Biochemist: The target is a bacterial SnoaL-like domain-containing protein: MAAKEVIMAYVEALGKGDVPTAFSYFSEEVQWHQPGNNQFSGLKKGADEIGKMISSMMEVSKGTFALTPNGNLMGNGNLVAMPLRFSGTIDDRKMDMSGIDLFQVEAGKITEIWLFSEDQEAEDTFWGK

The starting antibody Fv is: VH: QVQLQESGPGLVKPSETLSLTCTVSGFSVSFANWHWVRQAPGKGLEWLGVILYNGYKNYNTPFTSRLTISVDTSKNQFSLKLSSVTAADTAVYYCARSYGLPIDHWGQGTLVTVSS VL: EIVLTQSPDFQSVTPKEKVTITCRASQSVLSFLHWYQQKPDQSPKLLIKHADELVSGIPSRFSGSGSGTDFTLTINSLEAEDAATYYCQQSFGLPYTFGQGTKLEIK

Computed backbone of the complex, before any changes:
């Protein structure tokens, strides 16, 4: 019910590879905002586009892309900030940085997500166009 | 070039444990999800289970009490153990990889026959 | 468990013809549905990922479409080498499941 509990459940389901449970926390018209100017940047609408983006990230990084929580969830009303660390290797390019996912939760559903990356220029170079 | 090769006994007696190993070449076993899929003679594909890159395991419901999937990072291998086998477990067993959502690479397959 | 039902189970086809195979899911899998080709005595090979994305190296005569519960694999001008069994597979939910298969034979 509480926003932080929704995000905890969502993250737990993803960690177990339980995609239906994780995506059940998305509203039907969920919006995910990827920052920067790279091949993944921009708005993803709905669980379908979000899932395709994540699958593509794993594919282009040949499985090396990793994202882990990096601190406690922080709540403010219906907003939840999740500190995270993400890393990967594509050929000779490497990425390892901090970031934050900001979630908006309404009526027990995630309605909007913004990723904030610590070093946007490095992330853009890593993912490429 | 990733290559997957199944190995293990081709004949297993009823009530014993079927044990297979998948050797992974050209790719680190630590960076993907690893599946076992089987195909009984003349039948379709049956997904058995997966071990995820983070160590979580998910087994198909009929196999939860009999199936164990594990990884040996030092040998770049993953394995399957299926206990208490019967003739119904006779099949070609495939190991397979995913690191996006689709299974994108399959081993050659190895026939395991369960017979007295 | 998400059940995938393919149609037809078997089809005898003439080279150069258009072939259509369908896959219906018991509940929505979004576009997390993939198509595999399995020739006799071979392992499956990924043809189409995410419903409609052709895998690198697969001939352009193969295409996929659909989302949600209804999906289609099309072979636009059948070649003799396309005689095989075709499977759909969903990766939306666990357990992962396959359709029962569609066998194509050449007349």
């Amino acid at each position: 019910m509480a926003a932080k509990e929704v995000i905890m459940a969502y993250v737990e389901a993803l960690g177990k590879g339980d995609v239906p449970t994780a995506f059940s926390y998305f509203s039907e018209e969920v919006q995910w905002h990827q920052p920067g100017n790279n091949q993944f940047s921009g708005l993803k609408k709905g669980a379908d586009e979000i899932g395709k983006m994540i699958s593509s990230m794993m594919e282009v990084s040949k499985g090396t892309f990793a994202l882990t929580p990096n601190g406690n969830l922080m709540g403010n009303g219906n907003l939840v900030a999740m500190p995270l660390r993400f890393s990967g290797t594509i050929d000779d390019r490497k990425m390892d940085m901090s970031g934050i996912d900001l979630f908006q939760v309404e009526a027990g559903k995630i309605t909007e997500i913004w990723l904030f990356s610590e070093d946007q220029e490095a992330e853009d170079t890593f993912w490429g166009k | 070039q990733v290559q997957l090769q199944e190995s293990g006994p081709g004949l297993v007696k009823p009530s014993e444990t079927l044990s297979l190993t998948c050797t992974v070449s050209g790719f680190s076993v630590s960076f993907a999800n690893w599946h076992w899929v089987r195909q009984a003679p003349g039948k379709g594909l049956e997904w058995l289970g997966v071990i995820l890159y983070n160590g979580y395991k998910n087994y198909n419901t009929p196999f939860t009490s009999r199936l164990t999937i594990s990884v040996d990072t030092s040998k770049n291998q993953f394995s399957l153990k299926l206990s208490s086998v019967t003739a119904a477990d006779t099949a070609v067993y495939y190991c397979a990889r995913s690191y996006g959502l689709p299974i994108d690479h399959w081993g050659q397959g190895t026939l395991v026959t369960v017979s007295s | 468990e998400i059940v995938l039902t393919q149609s037809p189970d078997f089809q005898s086809v003439t080279p150069k013809e258009k072939v259509t195979i369908t896959c219906r899911a018991s509940q929505s899998v979004l576009s997390f549905l993939h198509w595999y080709q399995q020739k006799p005595d071979q392992s499956p090979k990924l043809l189409i990922k995410h419903a409609d994305e052709l895998v690198s190296g697969i001939p352009s005569r193969f295409s996929g479409s659909g989302s949600g519960t209804d999906f289609t694999l099309t072979i636009n001008s059948l070649e003799a080498e396309d005689a095989a069994t075709y499977y759909c597979q969903q990766s939306f939910g666990l357990p992962y499941t396959f359709g029962q298969g569609t066998k194509l034979e050449i007349k």

Where do they meet?

Structural biologist: The structures and binding effects here, however plausible, are computed rather than measured. Numbering runs sequentially along each chain. The light chain covers target helix residues, including Val19, Pro20, Phe23, Asp48 and Lys52. The heavy chain meets target Gly15 and Lys16, the helix carrying Ser55 and Glu59, and the loop from Lys62 to Thr64.

Biochemist: What happens with heavy-chain Phe31 to His plus light-chain Ser31 to Glu?

Structural biologist: That design is predicted to bind far worse than the start. In CDR-H1, histidine keeps phenylalanine's contacts with target Gly63 and Thr64. In CDR-L1, serine hydrogen-bonds to target Asp48. Glutamate bonds to it through the backbone and forms a salt bridge with target Lys52, but brings its negative charge close to Asp48. Repulsion may contribute, though either edit could be responsible.

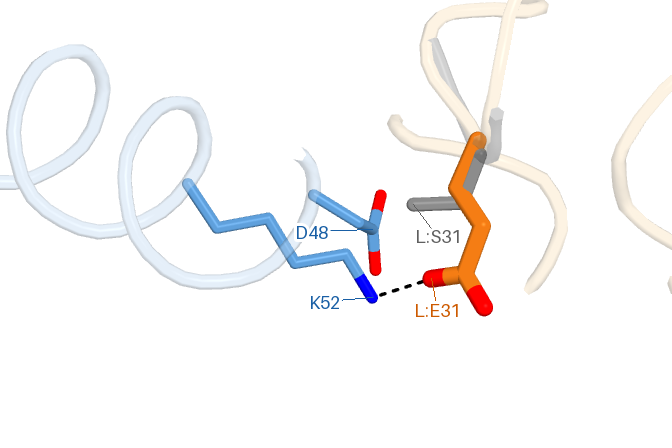
Light-chain Ser31 to Glu beside target Asp48 and Lys52, with the old side chain gray, the new one orange and target residues blue. These views use one predicted model apiece and draw its polar contacts as dashes; the text goes by what most predictions agree on, which may be fewer bonds.

Biochemist: And light-chain Phe92 to Tyr?

Structural biologist: Predicted binding is about the same, so the start remains the running best. This CDR-L3 ring still lies against target Val19 and Pro20, while losing Phe23. The site seems to tolerate the added hydroxyl.

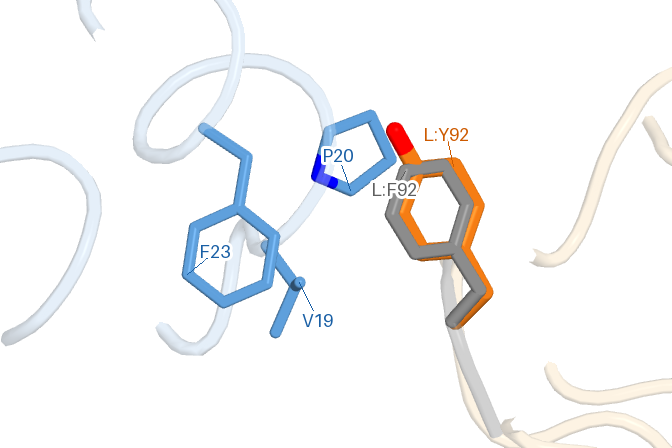
Light-chain Phe92 to Tyr, with target Val19, Pro20 and Phe23.

Biochemist: What about light-chain Ser31 to Tyr with light-chain Glu53 to Asp?

Structural biologist: The predicted effect is strongly negative. Beforehand, the serine bonds to target Asp48, and the CDR-L2 glutamate grazes target Lys52. The edited antibody cannot be placed reliably on the target, so there are no new contacts to interpret.

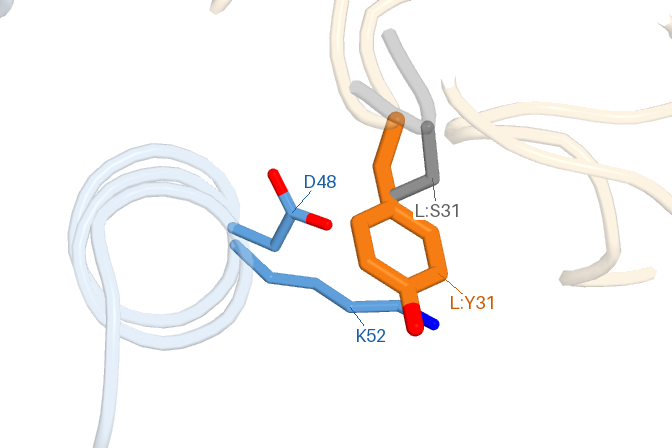
Light-chain Ser31 to Tyr, near target Asp48 and Lys52.

Biochemist: And light-chain Glu53 to Asp alone?

Structural biologist: Its predicted effect is neutral, and it is not kept. The shorter acid gives up a marginal contact with target Lys52 at no apparent cost. That points to the tyrosine as the likelier problem in the preceding pair.

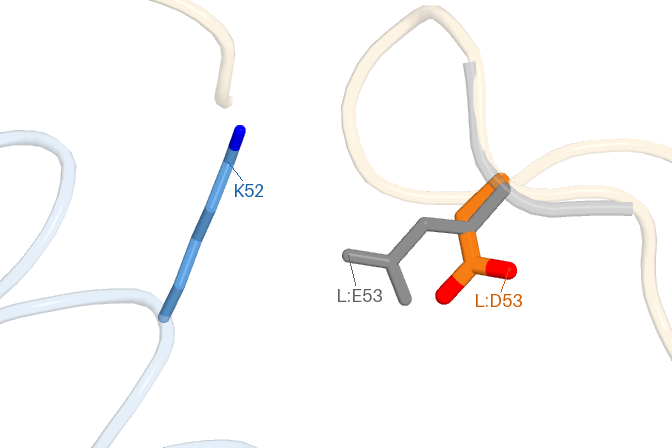
Light-chain Glu53 to Asp, with target Lys52.

Biochemist: How does light-chain Ser31 to Asp fare?

Structural biologist: It is predicted to bind far worse, and no dependable bound arrangement emerges. Serine's small hydroxyl can donate a hydrogen bond to target Asp48. A charged aspartate side chain cannot, and would probably repel that neighbor.

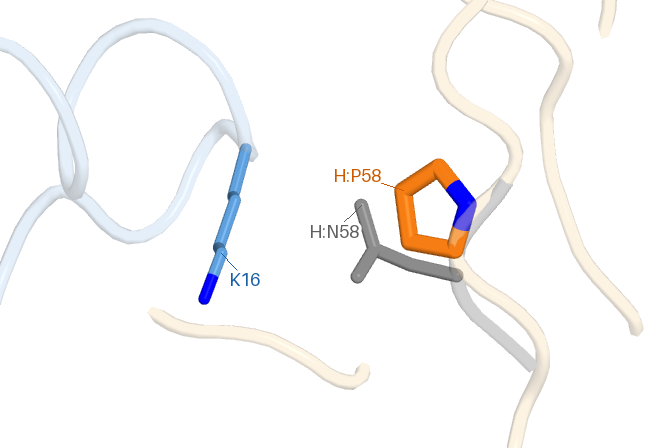
Heavy-chain Asn58 to Pro, with target Lys16.

Biochemist: What does heavy-chain Asn58 to Pro do? That design comes just before the aspartate one, from the same running best.

Structural biologist: It is predicted to bind worse. The CDR-H2 asparagine hydrogen-bonds to the backbone of target Lys16, whereas proline has no donor and only brushes that residue. Contacts also disappear between heavy-chain Leu52 and target Lys16, and between light-chain Phe92 and target Phe23, suggesting a wider shift.

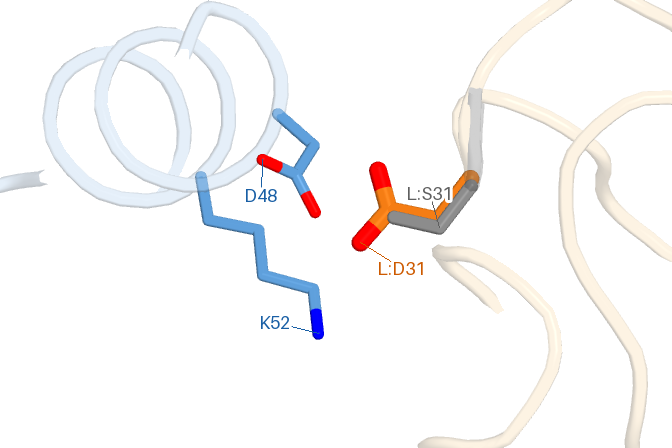
Light-chain Ser31 to Asp, beside target Asp48 and Lys52.

Biochemist: What about heavy-chain Tyr99 to Leu?

Structural biologist: This design is predicted to bind better and becomes the running best. In CDR-H3, tyrosine spans target Met58, Glu59, Lys62 and Gly63, while leucine meets just Glu59 and Lys62. Heavy-chain Pro102 now reaches target Glu59, and light-chain Phe92 leaves target Phe23. A compact hydrophobic side chain may fit better against the carbon stems of those charged residues, even though it touches less of the target.

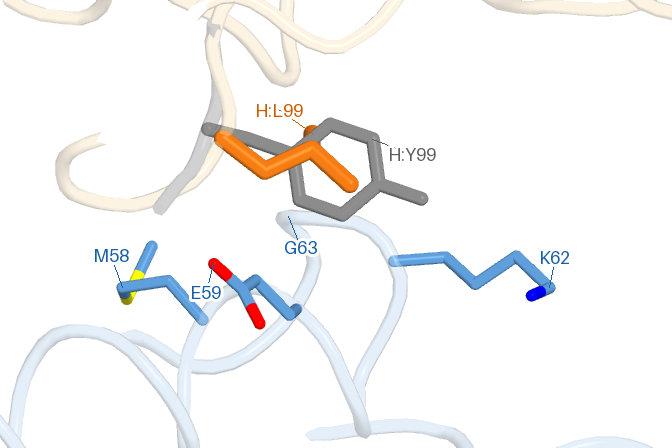
Heavy-chain Tyr99 to Leu, among target Met58, Glu59, Lys62 and Gly63.

Biochemist: On that background, what of heavy-chain Phe31 to Leu with light-chain Ser31 to Tyr?

Structural biologist: The pair is predicted to bind much worse. Leucine only skims target Gly63 and Thr64, where the phenyl ring rests. Tyrosine lies against target Asp48 but loses the serine's hydrogen bonding, including that from its backbone. Both losses could matter.

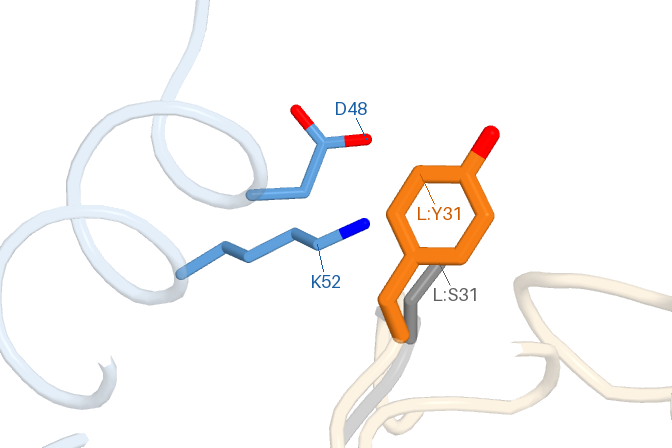
Light-chain Ser31 to Tyr, with target Asp48 and Lys52.

Biochemist: And light-chain Leu94 to Ser?

Structural biologist: Predicted binding hardly changes, so leucine stays. It makes only glancing contact from CDR-L3 with target Lys16 and Gly17, and serine makes no lasting contact. There seems to be little to lose.

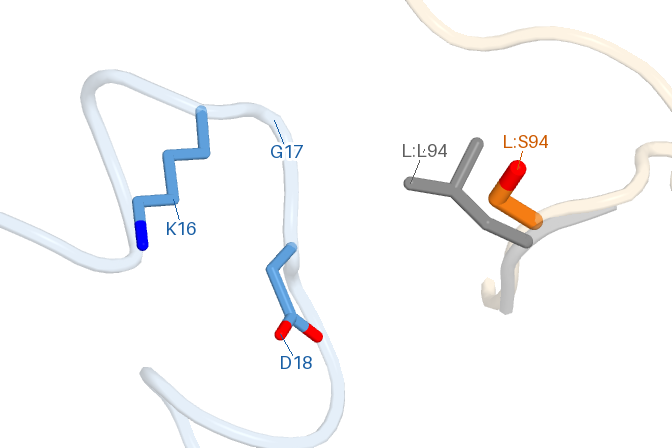
Light-chain Leu94 to Ser, near target Lys16, Gly17 and Asp18.

Biochemist: What comes of heavy-chain Leu99 to Trp plus light-chain Gly93 to Trp?

Structural biologist: A large negative effect is predicted. The heavy-chain tryptophan adds target Gly63 to leucine's contacts, and the CDR-L3 tryptophan presses against target Pro20, which glycine scarcely reaches. Light-chain Phe92 also regains target Phe23. However, heavy-chain Leu101 loses its packing and backbone hydrogen bond with target Ser55, and heavy-chain Phe31 loses target Gly63. Bulk at either site may displace these neighbors.

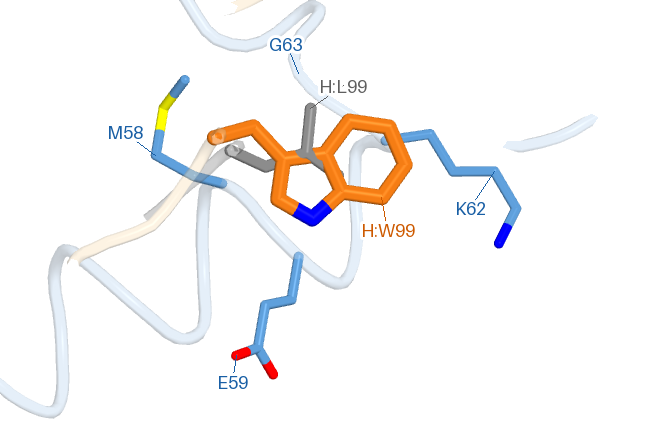
Heavy-chain Leu99 to Trp, with target Met58, Glu59, Lys62 and Gly63.

Biochemist: How about heavy-chain Gly100 to Pro with light-chain Phe92 to Pro?

Structural biologist: That design is predicted to bind far worse. The CDR-H3 proline meets target Ser55 and Met58 more fully than glycine does, and the light-chain proline retains target Val19 and Pro20. But heavy-chain Leu99 trades target Glu59 for Met58 and Gly63, and heavy-chain Leu101 again loses its hold on target Ser55. Restricting a flexible backbone may reshape CDR-H3, though removing the light-chain ring could also cost.

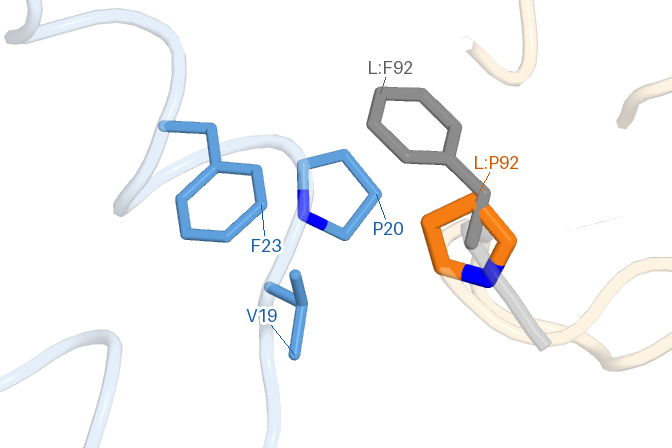
Light-chain Phe92 to Pro, beside target Val19, Pro20 and Phe23.

Biochemist: And heavy-chain Tyr56 to Arg?

Structural biologist: The predicted effect is negative. Both side chains reach from CDR-H2 to target Lys16, but an aromatic ring plausibly suits lysine better than another positive charge does. Heavy-chain Pro102 also slips off target Glu59.

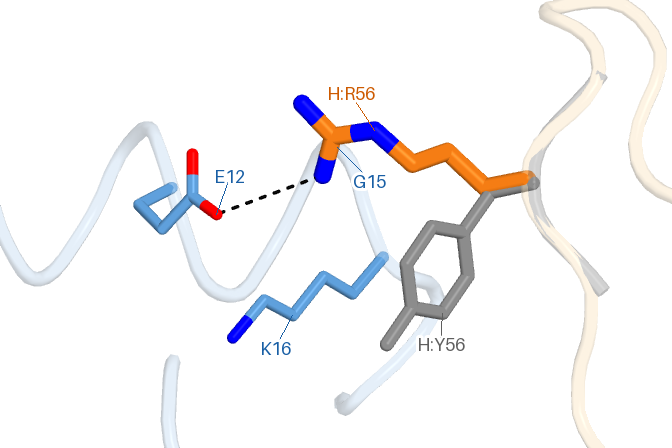
Heavy-chain Tyr56 to Arg, with target Glu12, Gly15 and Lys16.

Biochemist: What does heavy-chain Phe31 to Trp do?

Structural biologist: It is predicted to bind worse. Either ring rests on target Gly63 and Thr64, so the contacts do not explain the difference.

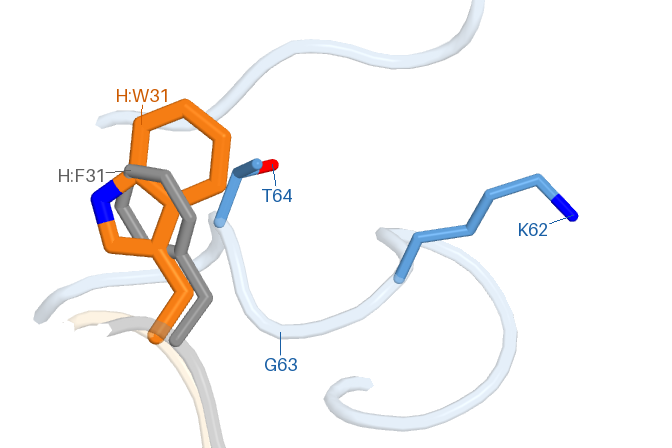
Heavy-chain Phe31 to Trp, near target Lys62, Gly63 and Thr64.

Biochemist: And heavy-chain Phe31 to Arg together with heavy-chain Leu99 to Tyr?

Structural biologist: Here the predicted effect is strongly negative. Arginine keeps target Thr64 but loses Gly63. Tyrosine recovers target Met58 and Gly63, while both it and heavy-chain Pro102 lose target Glu59. This reverses the earlier favorable edit, so arginine's own share is uncertain.

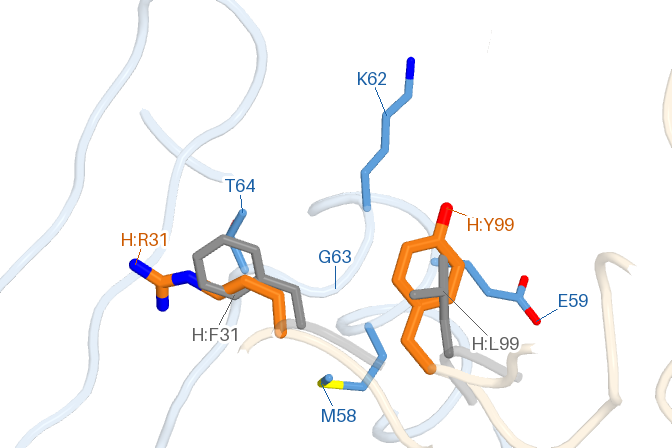
Heavy-chain Leu99 to Tyr and Phe31 to Arg, with target Met58, Glu59, Lys62, Gly63 and Thr64.

Biochemist: What about light-chain Phe92 to Tyr with light-chain Leu94 to Phe?

Structural biologist: The predicted effect is positive, and both edits join the running best. Tyrosine keeps target Val19 and Pro20, while the new phenylalanine settles onto target Gly17, which leucine only grazes. Glycine leaves its backbone exposed, a plausible resting place for a flat ring. Light-chain His50 gains a hydrogen bond to target Glu59, although heavy-chain Asn58 loses its bond to target Lys16. Tyrosine alone is neutral on the starting background, but phenylalanine is not tried alone, so the credit belongs to the pair.

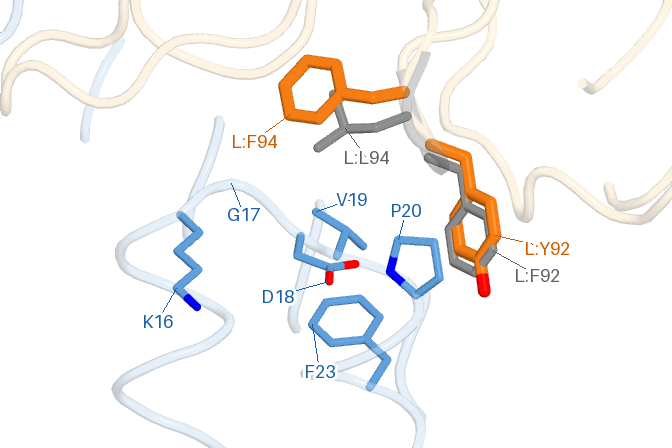
Light-chain Phe92 to Tyr and Leu94 to Phe, with target residues including Gly17, Val19 and Pro20.

Biochemist: And heavy-chain Asn54 to Pro?

Structural biologist: It is predicted to bind far worse. This CDR-H2 asparagine hydrogen-bonds to the backbone of target Gly15, whereas proline makes no persistent target contact. The bond from light-chain His50 to target Glu59 goes too. Losing the amide and constraining the loop may both contribute.

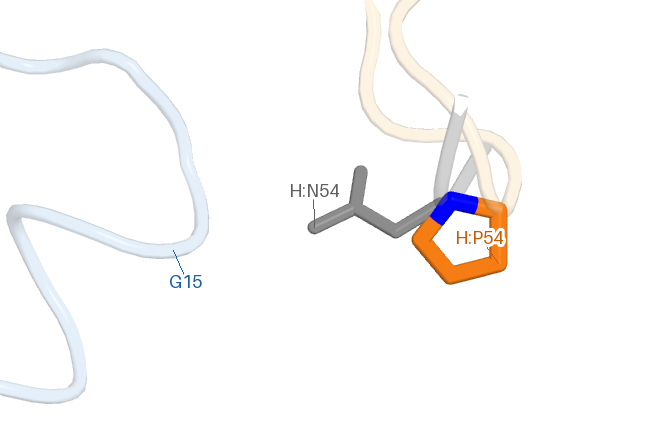
Heavy-chain Asn54 to Pro, beside target Gly15.

Biochemist: Which design is best overall?

Structural biologist: The one carrying heavy-chain Tyr99 to Leu with light-chain Phe92 to Tyr and Leu94 to Phe. It is predicted to bind far better than the start, with a confidently modelled interface. Its sequence is: VH: QVQLQESGPGLVKPSETLSLTCTVSGFSVSFANWHWVRQAPGKGLEWLGVILYNGYKNYNTPFTSRLTISVDTSKNQFSLKLSSVTAADTAVYYCARSLGLPIDHWGQGTLVTVSS VL: EIVLTQSPDFQSVTPKEKVTITCRASQSVLSFLHWYQQKPDQSPKLLIKHADELVSGIPSRFSGSGSGTDFTLTINSLEAEDAATYYCQQSYGFPYTFGQGTKLEIK

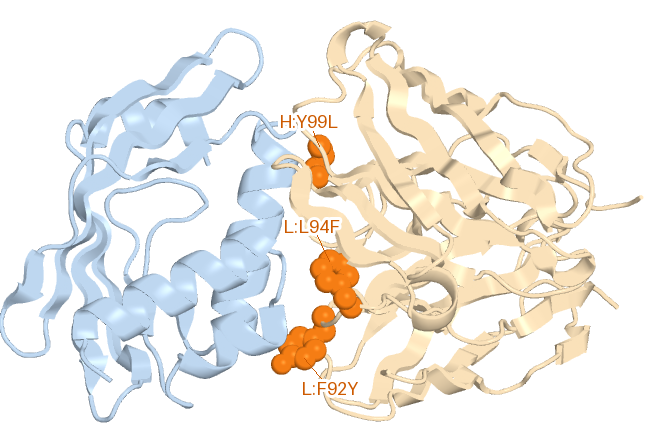
The whole final complex, with the target pale blue, the binder pale orange and side chains that differ from the start as orange spheres.

Biochemist: So what does this target want from a binder?

Structural biologist: In the light chain, the predictions favor a small, neutral hydrogen-bond donor, Ser31, facing target Asp48, and the aromatic pair Tyr92 and Phe94 over target Val19, Pro20 and Gly17. In the heavy chain, they favor compact, hydrophobic Leu99 against target Glu59 and Lys62, the Phe31 ring on target Gly63 and Thr64, the Asn54 amide at target Gly15, and aromatic Tyr56 beside target Lys16. The backbone bond from heavy-chain Leu101 to target Ser55 also looks worth preserving.

They disfavor aspartate at light-chain position 31, and probably glutamate or tyrosine there too. In the heavy chain, they count against proline at 54 or 58, arginine at 56 and tryptophan at 31. Combinations that add bulk or rigidity while pulling CDR-H3 off target Ser55 are also expected to bind worse, whatever new contacts they make.